# Reading mutations in a nanobody against a DUF4402 protein

The target is a DUF4402 domain-containing protein from a marine sediment metagenome.

Target sequence: MSDKRELGERPSFPVASTAFAQLSFPNGATGATLIDTATLNINGVIEQIEIEISTFTDGAKTMTINIASAQNANLFNEGSLADATTHLKQALSFKNSADADFNPALVDGALTLTGTISGDPGASGGTVDVTIFYR

Starting nanobody, numbered sequentially along the chain: QVQLQESGGGLVQAGGSLRLSCAASGTISNILAYGWYRQAPGKEREFVAAILWTGDTNYADSVKGRFTISRDNAKNTVYLQMNSLKPEDTAVYYCAVIRLDLEKHGPVTYWGQGTQVTVSS

Folding the sequences together gives this model.
């Protein structure tokens, strides 16, 4: 007899908040247009990051997403993210180089989101929708 | 402020090679990309090559296979190795640096003064 514990959906009290930004990359992107940035304002602890990347005409191109504060240039940094995919990153999925580096980030203020595409996405261009879940 | 100093331009015969260098100094934190652009007389400035902070490189179609961009992180210097040069490559070559300026909430591009490359037939 297997011991199944149903972990129901955890109550979210208080309810998680979201912050959203879209980055855009044009057909023919080169130089500066390989990079786009946005500002996000967060007051709380980041629990999850959702990165939805559009389908590129050149599907070999990949996305790097960085999130920085004034105090920490690498709150989040993930490369080689494929197009046509929703990438879900949970607090436990942040990189751990020493236990302190991967504690959920407490943020009070502006974050800078930077997207860098590896090269020209092709005729359709590209978009990246970033949603940060925090409480 | 970022200051850029280009070097390595000059006169070369078609089929020859040159290596351009660009040393960056000043506020060099948060660099997102180094780039090379060129402007021939009577033409608009055009993209040549970039190396992103991720290590990815990108080239204009007209130079693919002939030009190679690289960087030396210890010297904050970017290079453009130009092989199999053609008269059409004659231009002033400009170094560019894209830096994330957190106070201005976005990328800022800094330009060098340019170095002349002349390819004779």
């Amino acid at each position: 007899m297997s011991d199944k514990r149903e972990l129901g959906e955890r109550p979210s009290f208080p309810v998680a908040s979201t912050a959203f930004a879209q980055l855009s990359f044009p057909n023919g992107a080169t130089g500066a247009t390989l990079i786009d940035t946005a500002t996000l304002n967060i007051n709380g602890v980041i629990e999850q990051i959702e990165i939805e990347i559009s389908t590129f005409t050149d599907g070999a191109k990949t996305m790097t997403i960085n999130i920085a504060s004034a105090q920490n240039a690498n709150l989040f940094n993930e490369g080689s993210l494929a197009d046509a995919t929703t990438h879900l990153k949970q607090a436990l999925s942040f990189k751990n180089s020493a236990d302190a580096d991967f504690n959920p980030a407490l943020v009070d203020g502006a974050l800078t989101l930077t997207g860098t595409i590896s090269g020209d996405p092709g005729a359709s261009g590209g978009t990246v929708d970033v949603t940060i879940f925090y409480r | 402020q970022v200051q850029l100093q280009e070097s390595g331009g000059g006169l070369v015969q078609a089929g020859g090679s040159l290596r351009l260098s660009c040393a960056a100094s000043g506020t060099i934190s948060n660099i997102l990309a180094y780039g090379w652009y060129r402007q021939a007389p009577g033409k608009e400035r055009e993209f040549v090559a970039a190396i992103l902070w991720t290590g990815d490189t990108n080239y204009a179609d007209s130079v693919k296979g002939r030009f190679t961009i690289s960087r030396d992180n210890a010297k904050n210097t970017v290079y453009l190795q130009m092989n199999s040069l053609k008269p059409e490559d004659t231009a002033v070559y400009y170094c560019a640096v894209i830096r994330l300026d957190l106070e201005k909430h976005g990328p800022v591009t800094y330009w060098g003064q340019g170095t002349q490359v002349t390819v004779s037939s």

Nothing here is measured in a lab: every structure and every effect on binding is a computed prediction.

## Design 1

Problem: The starting nanobody is the first incumbent. What follows from mutating A to H at its position 50, in CDR2?

Solution: Predicted binding is much weaker. A50 only grazes target G31, and with histidine no reliable complex is predicted. The ring may be too large for this spot. The incumbent stays.

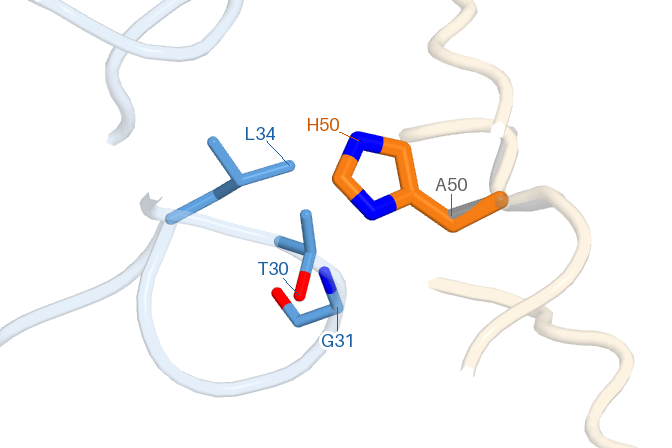
A to H at position 50, overlaid on the earlier pose near target T30, G31 and L34, with the old side chain gray, the new one orange and target residues blue. Dashes in these pictures mark polar contacts in a single prediction; a bond that most other predictions lack is treated as absent in the text.

## Design 2

Problem: How does the nanobody fare with D to E at position 56 (CDR2) and I to R at position 98 (CDR3)?

Solution: The pair is expected to hurt badly and is dropped. D56 rests on target S118 and I98 on target A32 and I35, whereas the mutant's placement is uncertain. Charged arginine seems ill suited to that nonpolar patch, but the longer glutamate could also be responsible.

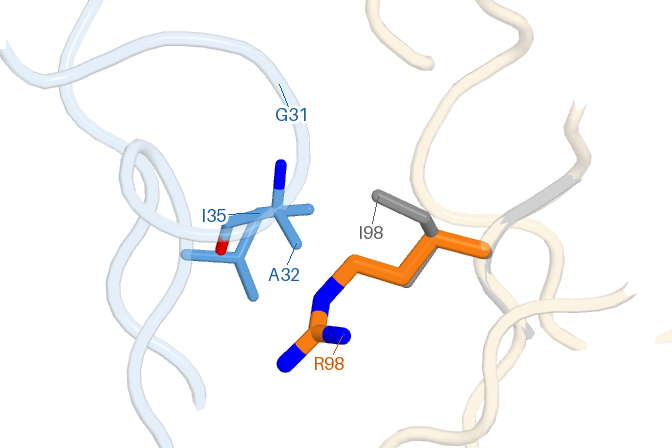
I to R at position 98, overlaid on the earlier pose near target G31, A32 and I35.

## Design 3

Problem: What does D to H at position 56 do on its own?

Solution: Predicted affinity is far lower, so D56 stays. Histidine puts a bulkier, mostly neutral ring in place of the short acid beside target S118, and no dependable pose emerges. That modest contact does not explain so large a loss.

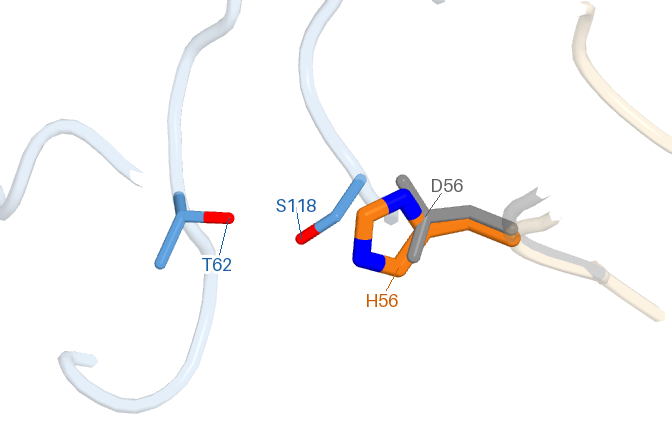
D to H at position 56, with target T62 and S118.

## Design 4

Problem: What is the effect of L to E at position 52, in CDR2?

Solution: It is predicted to weaken binding sharply. The nanobody's L52 lies against target L34, T116 and S118, and the glutamate version has no trustworthy fit. Burying a charge against the target's leucine is probably costly. The incumbent holds.

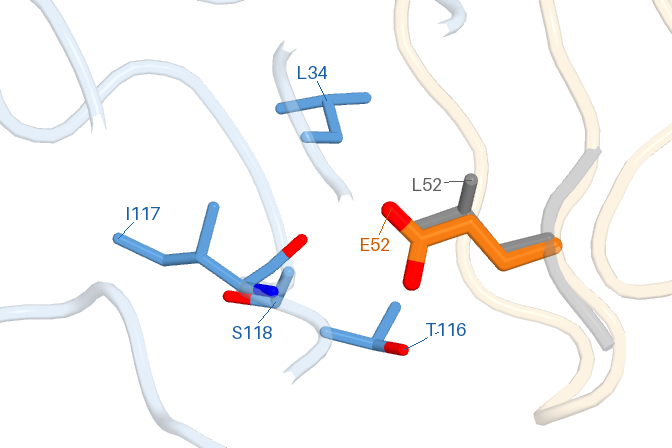
L to E at position 52, overlaid on the earlier pose near target L34, T116, I117 and S118.

## Design 5

Problem: And what about L to V at position 52?

Solution: Predicted binding is again much weaker, and leucine is retained. Valine is nonpolar, yet it too leaves the complex unsettled. It is shorter and branches nearer the backbone, which suggests that the site around target L34 selects for shape as well as hydrophobicity.

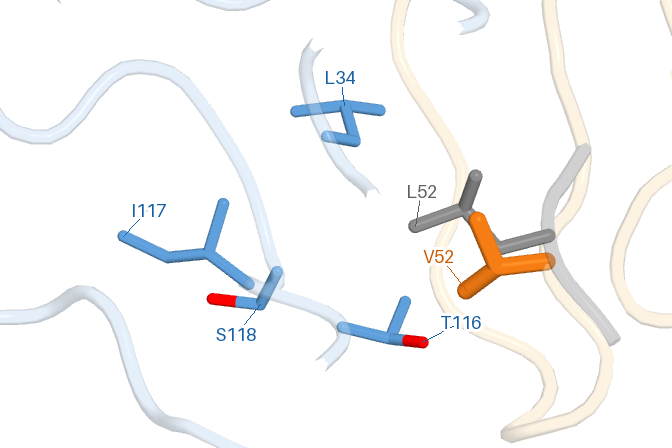
L to V at position 52, with target L34, T116, I117 and S118.

## Design 6

Problem: How does L to S at position 32, in CDR1, compare with the incumbent?

Solution: Its predicted affinity is much lower, and it is set aside. The nanobody's L32 covers target I35 and T114, while the serine mutant cannot be placed with confidence. A small polar side chain presumably leaves those strand residues uncovered.

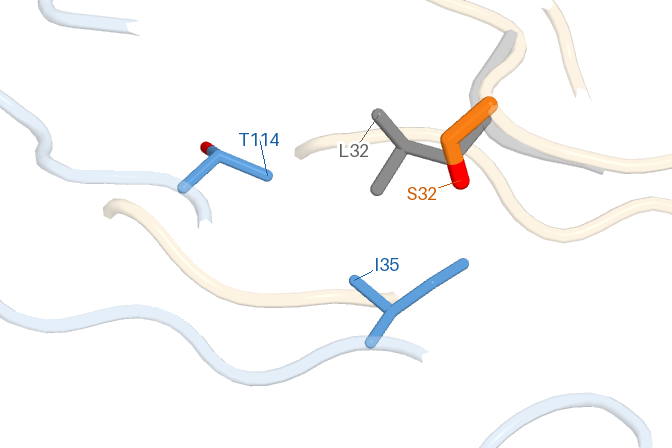
L to S at position 32, overlaid on the earlier pose near target I35 and T114.

## Design 7

Problem: What comes of N to D at position 58 (CDR2) together with T to D at position 109 (CDR3)?

Solution: Together they are expected to hurt greatly, so the incumbent remains. N58 touches target L34 and hydrogen-bonds to the backbone of target S118, while T109 has no lasting contact. With both aspartates, the binding geometry is unresolved. Each adds negative charge, and this design cannot apportion the blame.

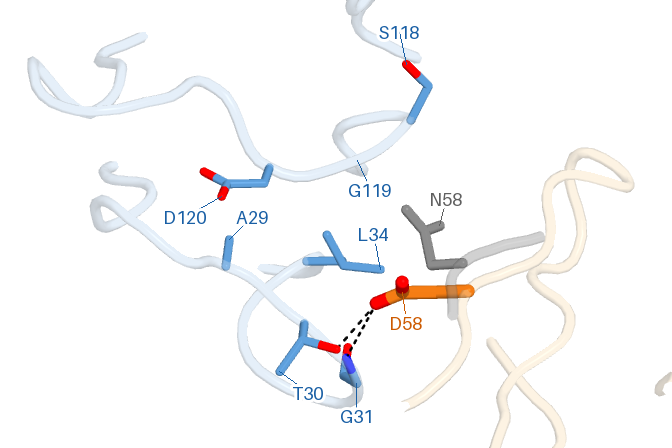
N to D at position 58, with target A29, T30, G31, L34, S118, G119 and D120.

## Design 8

Problem: Does L to N at position 102, in CDR3, help or hurt?

Solution: It is predicted to weaken binding severely and is discarded. L102 leans on target T112, and asparagine yields no convincing pose. The two side chains have similar outlines, so the loss of nonpolar surface is a plausible cause.

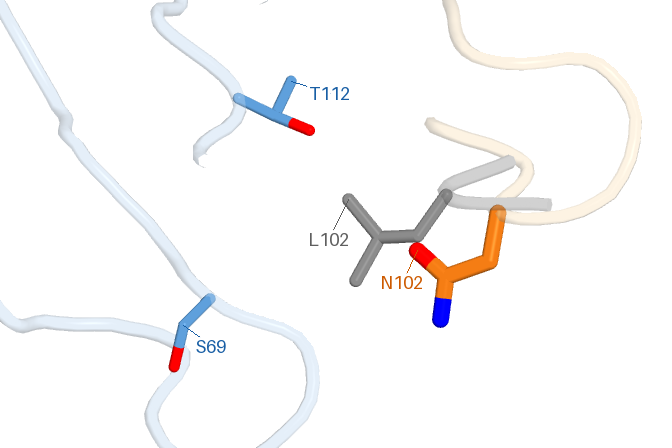
L to N at position 102, overlaid on the earlier pose near target S69 and T112.

## Design 9

Problem: Where does L to F at position 100, also in CDR3, leave the nanobody?

Solution: Predicted affinity is far lower, and the incumbent stands. L100 also sits against target T112. Phenylalanine preserves its hydrophobic character but gives no reliable complex, perhaps because a broad, rigid ring cannot nestle against the strand.

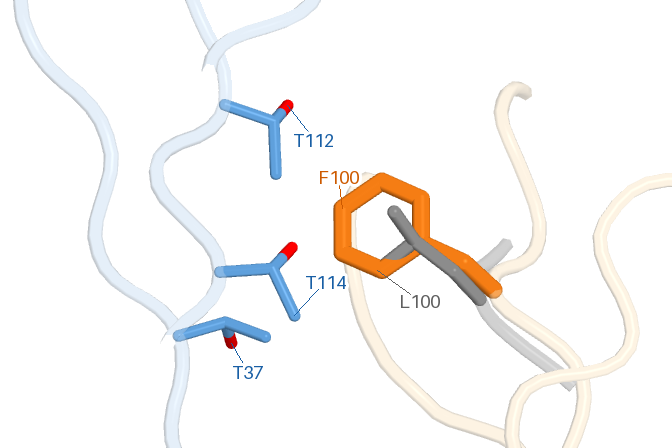
L to F at position 100, overlaid on the earlier pose near target T37, T112 and T114.

## Design 10

Problem: What happens with two CDR3 mutations, L to H at position 102 and P to Y at position 107?

Solution: Predicted binding is much weaker, and neither is kept. L102 meets target T112 and P107 meets target T37, but the mutant's pose is uncertain. Histidine adds polarity, while tyrosine adds bulk and removes proline's restraint on the loop. Either could be at fault.

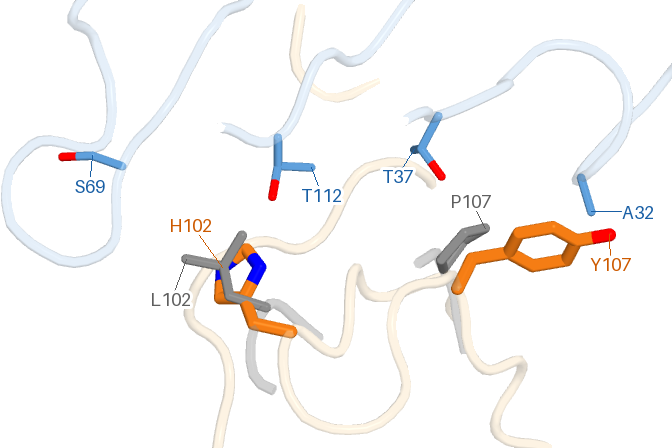
L to H at position 102 and P to Y at position 107, overlaid on the earlier pose near target A32, T37, S69 and T112.

## Design 11

Problem: What is the effect of A to L at position 33, in CDR1?

Solution: Predicted affinity is higher, making this the new incumbent. A33 hardly reaches target I35, whereas L33 presses against both I35 and G31 of the target. The longer nonpolar side chain appears to fill spare room. Elsewhere, the nanobody's L102 gains contact with target A68.

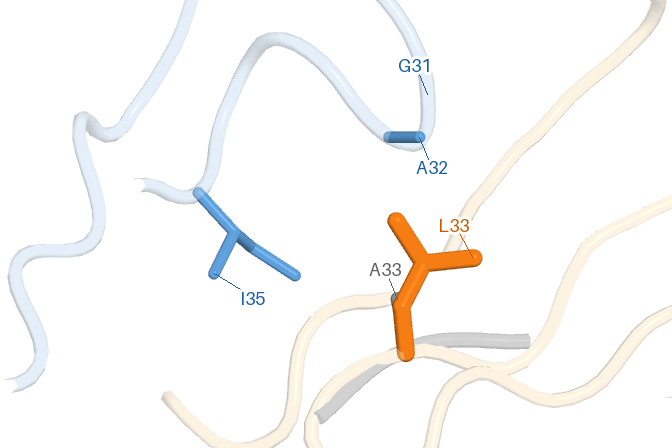
A to L at position 33, with target G31, A32 and I35.

## Design 12

Problem: With L33 in place, what does W to H at position 53, in CDR2, do?

Solution: It is predicted to strengthen binding and joins the incumbent. W53 spreads over target T64, N66 and N77 and hydrogen-bonds to target T116. H53 gives up that spread but keeps a hydrogen bond to T116 and also lies against it. The nanobody's N58 gains a hydrogen bond to the backbone of target G31, so the smaller ring may let CDR2 seat better.

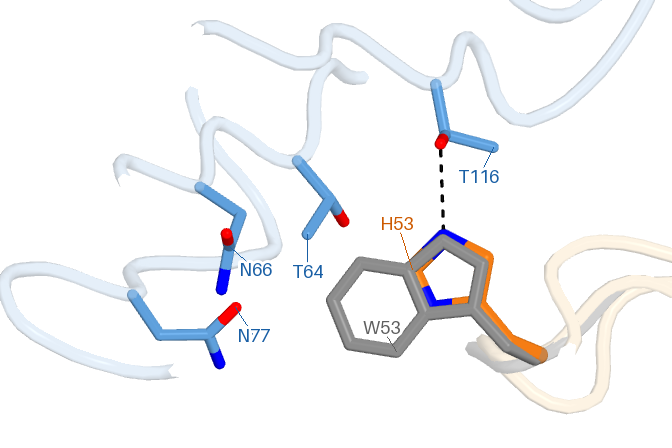
W to H at position 53, with target T64, N66, N77 and T116.

## Design 13

Problem: The incumbent carries L33 and H53. How does it respond to N to D at position 58 (CDR2) plus G to S at position 106 (CDR3)?

Solution: Predicted binding is stronger, and both mutations carry forward. D58 retains N58's contacts with target T30 and L34 and its hydrogen bond to the G31 backbone. It adds a hydrogen bond to T30, whose hydroxyl is a natural partner for a carboxylate.

G106 brushes target T37, while S106 makes no consistent contact. The neighboring H105, however, now touches target A110 and hydrogen-bonds to target T112, and L52 loses contact with target T116. Neither mutation can claim the gain alone. D58 also appears in design 7, so its partner mutation or the surrounding sequence evidently matters.

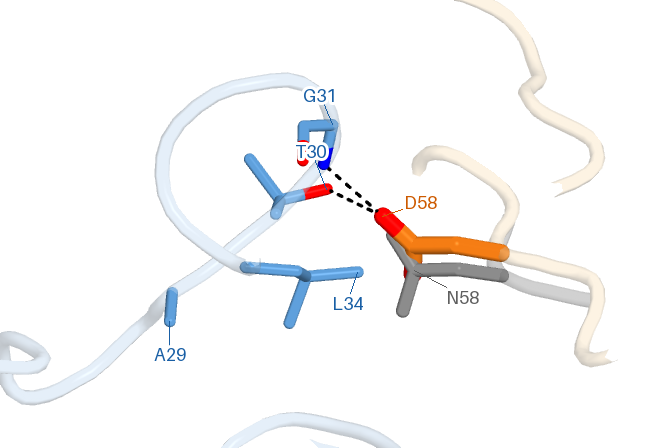
N to D at position 58, with target A29, T30, G31 and L34.

## Design 14

Problem: What does L to V at position 52 do in this incumbent?

Solution: Predicted affinity is lower, though less drastically than in design 5, and L52 stays. Leucine here contacts target L34, while valine contacts both L34 and T116. The contacts alone do not explain the loss, but leucine may fit more snugly.

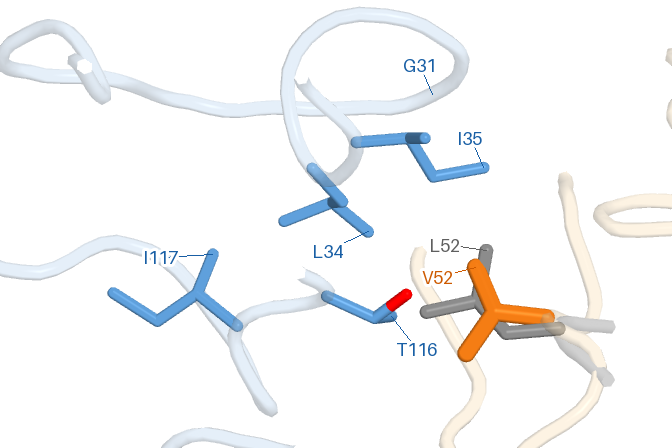
L to V at position 52, with target G31, L34, I35, T116 and I117.

## Design 15

Problem: How do L to G at position 32 (CDR1) and L to M at position 102 (CDR3) fare together?

Solution: They are expected to hurt heavily, leaving the incumbent unchanged. L32 covers target I35 and T114, and L102 now rests on target A68 and A73. The mutant has no dependable pose. Removing the side chain at position 32 echoes design 6, although the more flexible methionine may contribute.

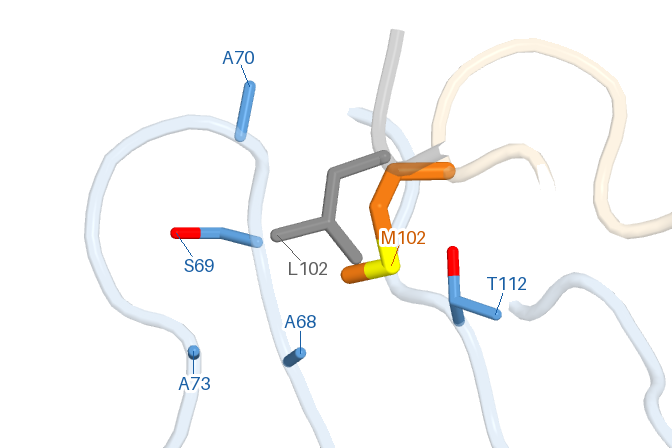
L to M at position 102, overlaid on the earlier pose near target A68, S69, A70, A73 and T112.

## Design 16

Problem: What follows from H to I at position 105, in CDR3?

Solution: Predicted binding is weaker, so histidine remains. H105 touches target A110 and hydrogen-bonds to target T112. I105 lies against T112, but its side chain cannot form that bond, and the A110 contact disappears. These losses apparently outweigh L52's regained contact with target T116.

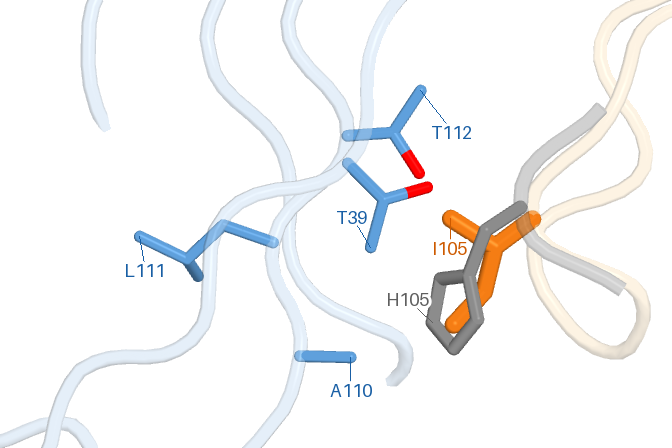
H to I at position 105, with target T39, A110, L111 and T112.

## The best design and what the target favors

Design 13 is the best overall, with predicted binding much stronger than the start and a confidently modelled interface. It carries A to L at position 33, W to H at position 53, N to D at position 58 and G to S at position 106.

Final sequence: QVQLQESGGGLVQAGGSLRLSCAASGTISNILLYGWYRQAPGKEREFVAAILHTGDTDYADSVKGRFTISRDNAKNTVYLQMNSLKPEDTAVYYCAVIRLDLEKHSPVTYWGQGTQVTVSS

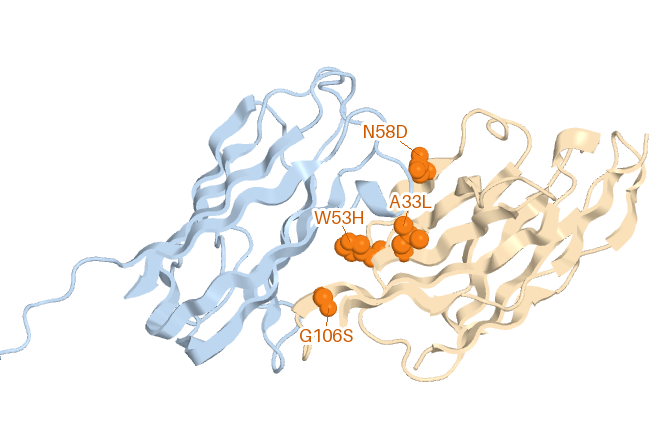
The whole final complex, with the target pale blue, the nanobody pale orange and the side chains that differ from the start as orange spheres.

The predictions favor leucines at the nanobody's main packing positions: 32 and 33 over target I35, 52 against target L34, 100 on target T112, and 102 by target A68 and A73. F47, I98 and P107 add further packing, though none is varied alone.

Around these, the predictions favor compact polar side chains that pair with the target's threonines: H53 with T116, H105 with T112 and, in the context of design 13, D58 with T30. Position 56, beside target S118, fares best as aspartate among the residues tried.

They disfavor shrinking the leucines or making them polar, placing the tested rings at positions 50, 56 and 100, and trading the hydrogen bond at position 105 for a purely nonpolar contact.